The target is bacterial lipoprotein signal peptidase.

Target sequence: MNRLALWFAVALALVVVDQATKAWASAALVYAEPNEVFSWLNITLHHNEGAAFSFLSDAGGWQRYFFTGIAVGVSIIITVWMTRLKPEEYFLGWALALVLSGAVGNVIDRILLGYVVDFISVHWQHWYFPTFNIADSCITLGAIGLLVDGFKSPSKS

Starting binder sequence: QDIFELLFEAFELLLSDDDGDDSRHRLPIYTLKLLAVTTPGPAAYFTKLAAGIYEARLAARRARQ

Co-folded model of the target and the binder:
């Protein structure tokens, strides 16, 4: 299997894991009810509708399509970029695969549900980190990868 | 409006055959900025921060040329 097929296969697998965990959370949990797993970790179902989307009585419904459209655009950019990578660009390819998997995972939610499902709630005593999901984790790791790749030495001419 | 400009410029860079140093580094920056807009929660913050750090490095490289 060539590297491109491997990258897309891994991205697909991560999307499947992301969607499966979100489906489980939606079916098994009571919305916004904390379920303690460790002293620093709750599993708490939340719906992320984007900035101010859930309370905008004066804006109409176009925010959903706006965010979805940009997210689809980003997913297309990353997909085409992966097909145009130079033969030596392996690290960058893996970073892009991670970003792609997370972007697609969240886009599926926005298209099908109108919001992104979050269920991972970490905290330290009274300090609560915003809830997130597998797709968000993939995006974060992929973004780190893109940044690290940018600090690498340029190839010789 | 700024978002549409980023999207358009990212596609232009992507479809361009230009492998110049500036072009190679602008695509990741634009992609990270667009991703930050569409990503919920803390991932958006980190993605935006990563884009800013990358942009600062590119500016430093240009200053040395």
């Amino acid at each position: 299997m060539n590297r491109l097929a491997l990258w897309f296969a891994v991205a697909l697998a991560l999307v499947v894991v992301d969607q499966a965990t979100k489906a489980w959370a939606s079916a098994a949990l009571v919305y916004a009810e904390p379920n303690e797993v460790f002293s620093w970790l709750n599993i708490t179902l939340h719906h992320n509708e984007g900035a101010a989307f859930s309370f905008l009585s004066d804006a109409g419904g176009w925010q959903r399509y706006f965010f979805t459209g940009i997210a689809v655009g980003v997913s297309i950019i990353i997909t085409v970029w992966m097909t145009r990578l130079k033969p030596e660009e392996y690290f960058l390819g893996w970073a892009l695969a991670l970003v792609l998997s997370g972007a697609v995972g969240n886009v599926i939610d926005r298209i099908l549900l109108g919001y992104v499902v979050d269920f991972i709630s970490v905290h330290w005593q009274h300090w609560y980190f915003p809830t997130f999901n597998i797709a968000d984790s993939c995006i974060t790791l992929g973004a780190i990868g893109l940044l690290v790749d940018g600090f690498k030495s340029p190839s010789k001419s | 409006q700024d978002i549409f400009e980023l999207l358009f410029e990212a596609f232009e860079l992507l479809l361009s055959d230009d492998d110049g140093d500036d072009s190679r580094h602008r695509l990741p920056i634009y992609t990270l900025k667009l991703l930050a807009v569409t990503t919920p929660g803390p991932a958006a913050y980190f993605t935006k921060l990563a884009a800013g750090i990358y942009e600062a490095r590119l500016a430093a490289r240009r200053a040395r040329q």

All structures and changes in binding described here are computed from predicted interfaces, not measured.

## Trial 1: position 14

Changing Leu14 to Val in the binder's first helix strengthens the modelled interaction, and this design becomes the incumbent. Valine keeps leucine's packing against target Ile77, Val80 and Trp81 and its backbone hydrogen bond to target Arg84. The binder's Leu15 now also bonds to that arginine, and its Phe4 reaches target Ile70. The shorter side chain may let the helix settle more closely.

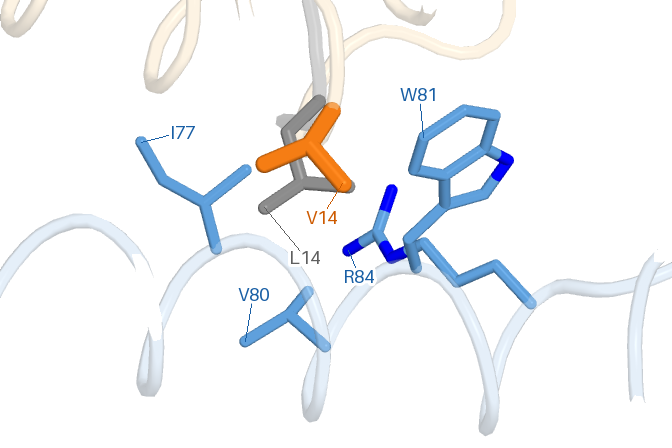
Leu14 to Val beside target Ile77, Val80, Trp81 and Arg84, with the old side chain gray, the new one orange and target residues blue. Here and below, any dashes link polar atoms that lie close in one sampled model; a bond that most other predictions lack is treated as absent in the text.

## Trial 2: position 27

Leu27 to Phe, in the second helix, ranks far lower than the incumbent. Leucine rests against target Trp81, whereas the ring also reaches target Ile77, Val80 and Arg84. The binder shifts, and its first helix loses contacts with target Ile70, Gly73 and Trp81. The added bulk probably intrudes on space that helix needs.

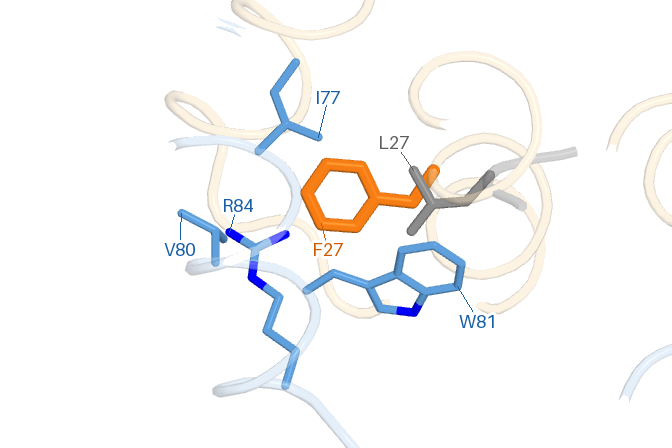
Leu27 to Phe with target Ile77, Val80, Trp81 and Arg84.

## Trial 3: positions 11 and 54

Phe11 to His with Tyr54 to Phe weakens the modelled interaction. In the third helix, Phe54 retains tyrosine's contacts with target Leu146, Leu147 and Gly150. His11, however, only grazes target Ile77, where phenylalanine covered target Gly73, Ile76 and Ile77. A polar ring on this nonpolar surface is the likelier cause, although neither change is tested alone.

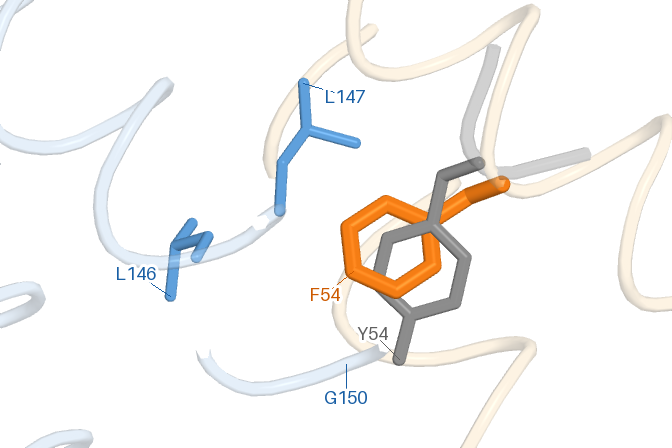
Tyr54 to Phe with target Leu146, Leu147 and Gly150.

## Trial 4: positions 7 and 25

With Leu7 to Val and His25 to Leu, the design ranks lower. Leu7 lies against target Gly73 and His25 against target Gly150, and neither replacement holds a stable contact. Glycine has no side chain to offer, so reaching it plausibly depends on the length and shape of the binder's residue.

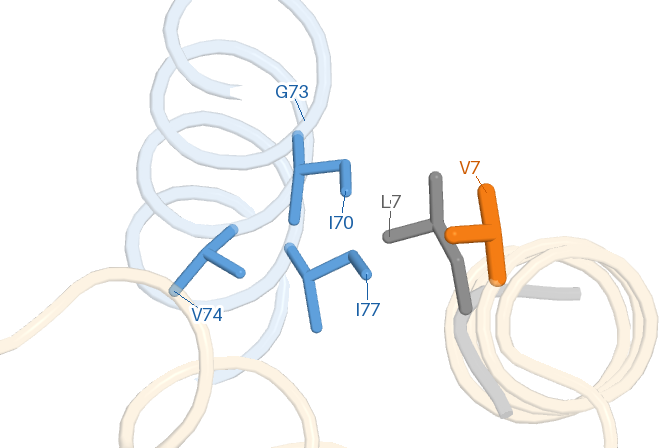
Leu7 to Val near target Ile70, Gly73, Val74 and Ile77.

## Trial 5: positions 20 and 57

Gly20 to Thr together with Arg57 to Lys gives a stronger modelled interaction, and both changes enter the incumbent. Loop position 20 makes no lasting target contact in either form. In the third helix, lysine preserves arginine's packing on target Phe151 and adds packing and a hydrogen bond at the backbone of target Gly150. These contacts may help, but so might a less flexible loop.

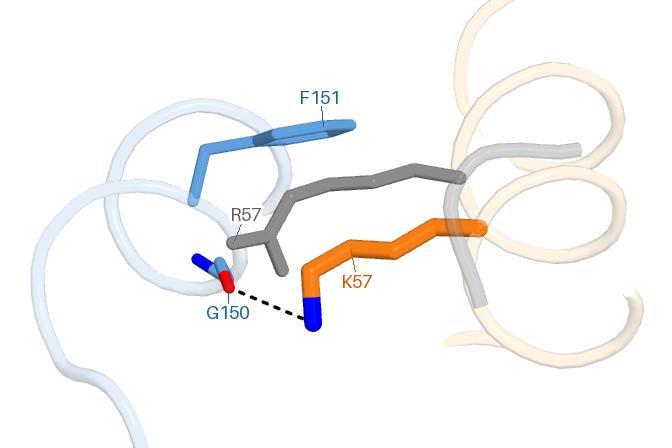
Arg57 to Lys with target Gly150 and Phe151.

## Trial 6: positions 32 and 53

The modelled interaction becomes much weaker with Leu32 to Ile and Ile53 to Val. Ile32 keeps target Leu146 but loses target Ala143, while Val53 adds target Gly150 to its contacts with Leu147 and Phe151. Farther away, the binder's Val14 leaves target Ile77 and Trp81, suggesting that small differences in shape disturb how the whole bundle sits.

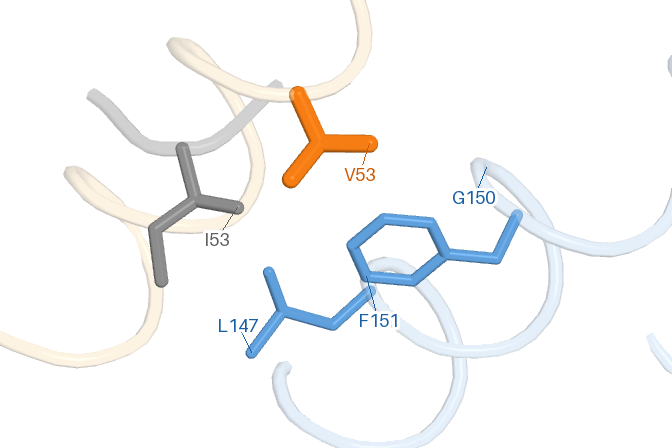
Ile53 to Val with target Leu147, Gly150 and Phe151.

## Trial 7: positions 4 and 32

Phe4 to Leu combined with Leu32 to Phe ranks lower. Leu4 still touches target Phe66 but no longer target Ile70. Phe32 meets the same target residues as leucine, Ala143 and Leu146, while the binder's Phe46 loses target Phe129. Either shorter reach at position 4 or crowding at 32 could be responsible.

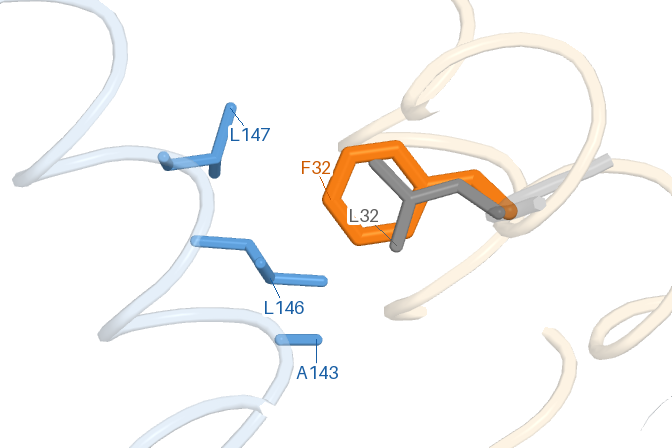
Leu32 to Phe beside target Ala143, Leu146 and Leu147.

## Trial 8: positions 15 and 35

Leu15 to Trp and Leu35 to Arg together rank far lower. No reliable pose is predicted, so the new contacts cannot be read. In the incumbent, Leu15 bonds to target Arg84 through its backbone, and Leu35 sits against target Val74 and Val99. Burying a charge among those valines would probably be costly, though the bulky tryptophan may contribute.

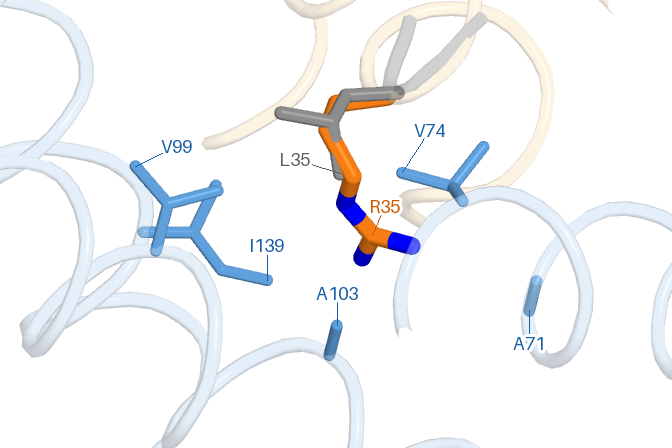
Leu35 to Arg among target Ala71, Val74, Val99, Ala103 and Ile139.

## Trial 9: position 40

Pro40 to Gly, in the loop between the second and third helices, leaves the ranking about level and is not kept. Proline packs against target Asn48, Asn106 and Val116, whereas glycine merely brushes target Asn48, Arg110 and Asp136. The proline's packing therefore appears dispensable.

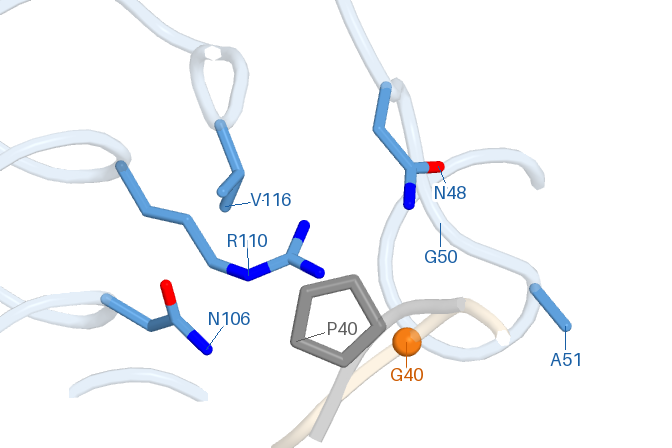
Pro40 to Gly near target Asn48, Asn106, Arg110 and Val116.

## Trial 10: positions 10 and 27

Ala10 to Pro with Leu27 to Ile greatly weakens the modelled interaction. Ile27 still meets target Trp81, and Pro10 touches target Ile77 more fully than alanine did. Yet the binder's Phe4, Phe11 and Val14 each lose packing. Proline interrupts helical hydrogen bonding and may distort the first helix, although isoleucine's different branching could also matter.

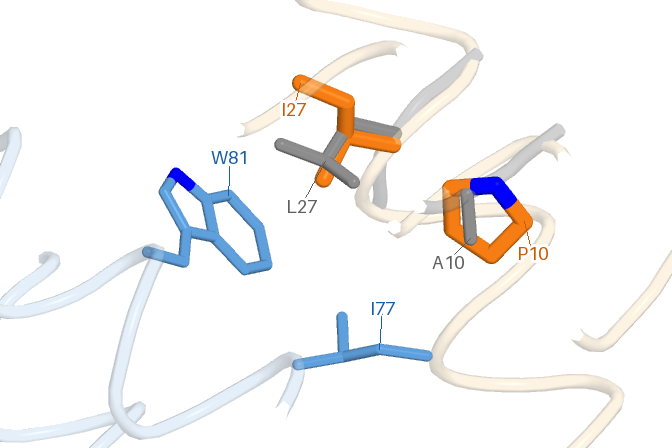
Leu27 to Ile and Ala10 to Pro with target Ile77 and Trp81.

## Trial 11: positions 27 and 53

The pairing of Leu27 to Asp and Ile53 to Leu ranks far lower. Aspartate scarcely reaches target Trp81, which the binder's Thr31 also loses, and Leu53 keeps target Leu147 but gives up Phe151. A short, charged side chain seems a poor cover for tryptophan, though the two changes cannot be separated.

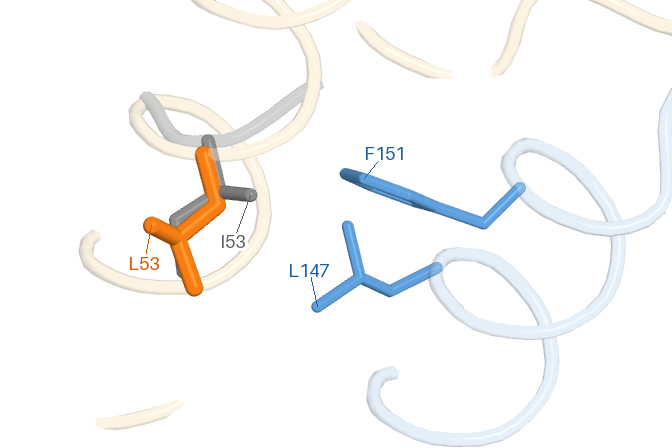
Ile53 to Leu with target Leu147 and Phe151.

## Trial 12: position 3

With Ile3 to Phe, the modelled interaction is essentially unchanged, and the incumbent stays. This residue near the binder's amino terminus trades target Ile70 for target Phe66, apparently exchanging one hydrophobic contact for another of similar value.

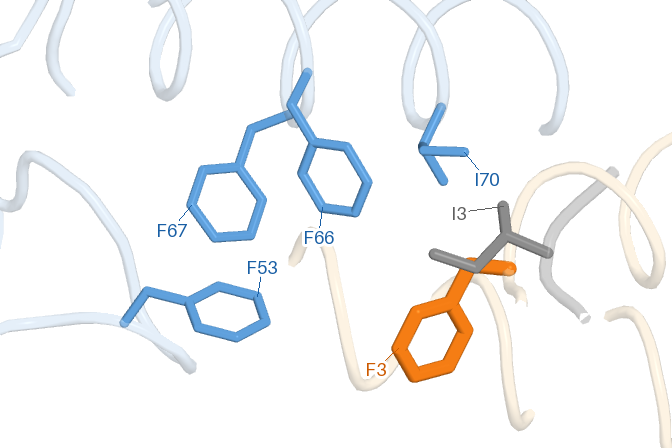
Ile3 to Phe near target Phe53, Phe66, Phe67 and Ile70.

## Trial 13: positions 40 and 57

Pro40 to Asp and Lys57 to Arg make the modelled interaction weaker. Aspartate replaces proline's packing with a salt bridge to target Arg110, and the binder's Thr39 loses target Ile139. Arg57 reproduces lysine's contacts with target Gly150 and Phe151. Since glycine is tolerated at 40, the cost may lie in accommodating a charge there, or in restoring the arginine replaced in trial 5.

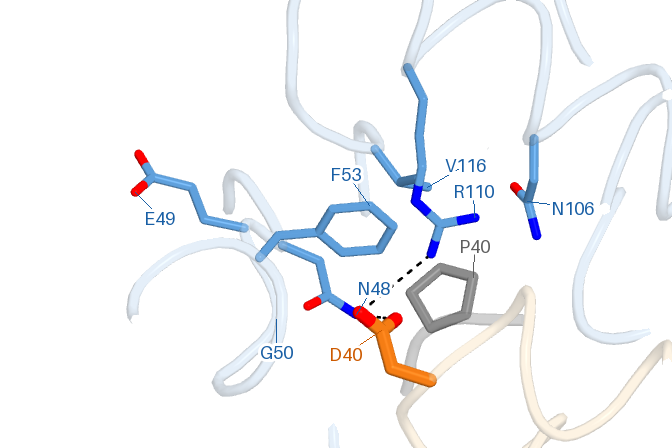
Pro40 to Asp near target Asn48, Asn106, Arg110 and Val116.

## Trial 14: positions 4 and 43

Phe4 to Met with Ala43 to Val ranks far lower. Like leucine earlier, Met4 retains target Phe66 and loses Ile70. Val43, early in the third helix, touches target Ile139 as well as Asp136, but the binder's Thr39 and Pro40 lose target Ile139 and Asn106, respectively. The larger residue may prop this loop away from the surface.

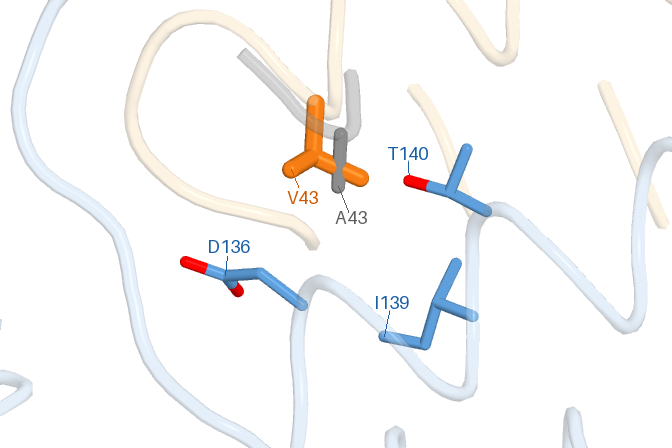
Ala43 to Val with target Asp136, Ile139 and Thr140.

## Trial 15: positions 39 and 57

Thr39 to Gln and Lys57 to Thr strengthen the modelled interaction, and both pass into the incumbent. Glutamine keeps threonine's packing on target Ile139, and its longer side chain forms a hydrogen bond with target Asn106. Thr57 stays on target Phe151 but gives up lysine's bond to target Gly150, which is thus not essential. The new polar pairing is a plausible source of the gain, though it is not tested alone.

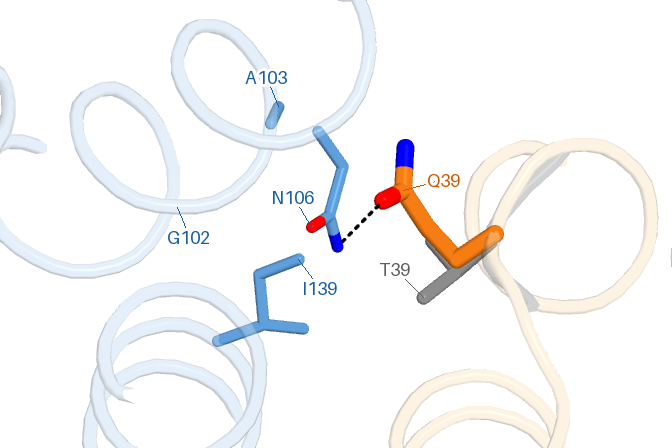
Thr39 to Gln with target Gly102, Ala103, Asn106 and Ile139.

## Trial 16: positions 28 and 42

Pro28 to Thr with Pro42 to Ile ranks about the same and is not retained. Position 28 moves from target Trp81 to target Leu146. Ile42 keeps proline's contacts with target Phe129, Pro130 and Phe132 and adds Asp136. Gains and losses may offset each other, but neither proline seems indispensable.

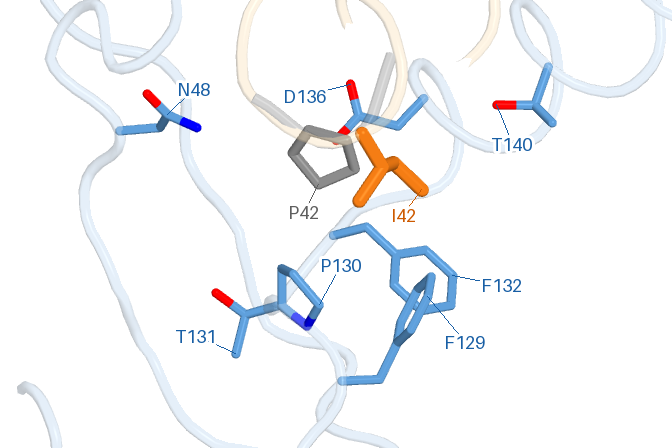
Pro42 to Ile near target Phe129, Pro130, Phe132 and Asp136.

## Trial 17: positions 16 and 43

Ser16 to Glu with Ala43 to His leaves the modelled interaction much weaker. Despite its complementary charge, Glu16 hardly contacts target Arg84, to which serine's backbone was bonded. His43 exchanges target Ile139 for Phe132 and forms hydrogen bonds with target Thr140 and the Asp136 backbone, but the binder's Gln39 loses its bond to target Asn106. As with valine, extra bulk at 43 may displace the loop.

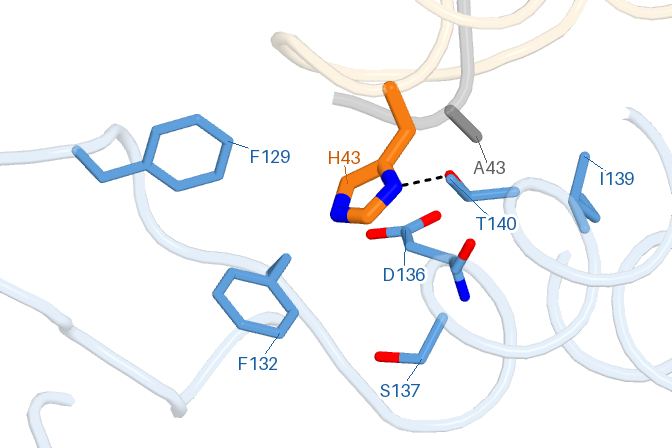
Ala43 to His near target Phe132, Asp136, Ile139 and Thr140.

## The final design

The best design is that of trial 15, which ranks far higher than the start and has a confidently predicted interface. It carries Leu14 to Val, Gly20 to Thr, Thr39 to Gln and Arg57 to Thr.

Final binder sequence: QDIFELLFEAFELVLSDDDTDDSRHRLPIYTLKLLAVTQPGPAAYFTKLAAGIYEATLAARRARQ

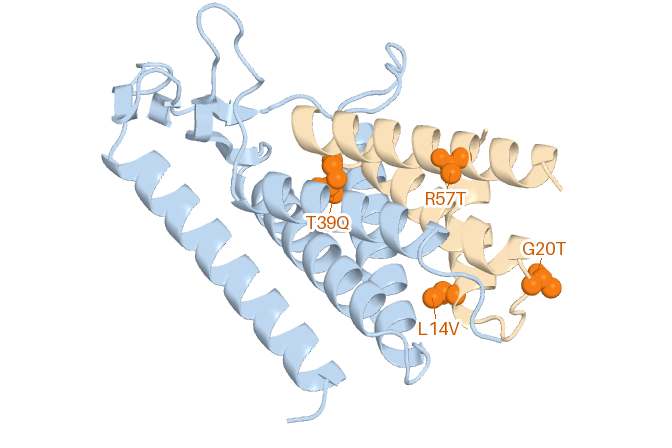
The final complex, with the target pale blue, the binder pale orange and side chains that differ from the start as orange spheres.

The predictions favor a closely fitted, largely hydrophobic binder, although paired changes leave many individual preferences uncertain. Along the target helix from Phe66 to Trp81, they favor phenylalanine at binder positions 4 and 11, leucine at 7 and 27, and the compact valine at 14, with binder backbone groups meeting target Arg84. Binder Leu35 suits target Val74 and Val99, while binder Leu32, Ile53 and Tyr54 cover the target stretch from Ala143 to Gly150. Near target Asn106, Asp136 and Ile139, the preference is for a neutral hydrogen-bonding side chain at binder position 39 and a small one at 43. Binder positions 3, 28, 40 and 42 allow some variation.

The predictions disfavor extra bulk at binder positions 27 and 43, charged or polar groups on the nonpolar patches, and proline in the middle of the first helix. A new salt bridge or a broader local contact is no assurance of a higher rank when neighboring parts of the binder lose their fit.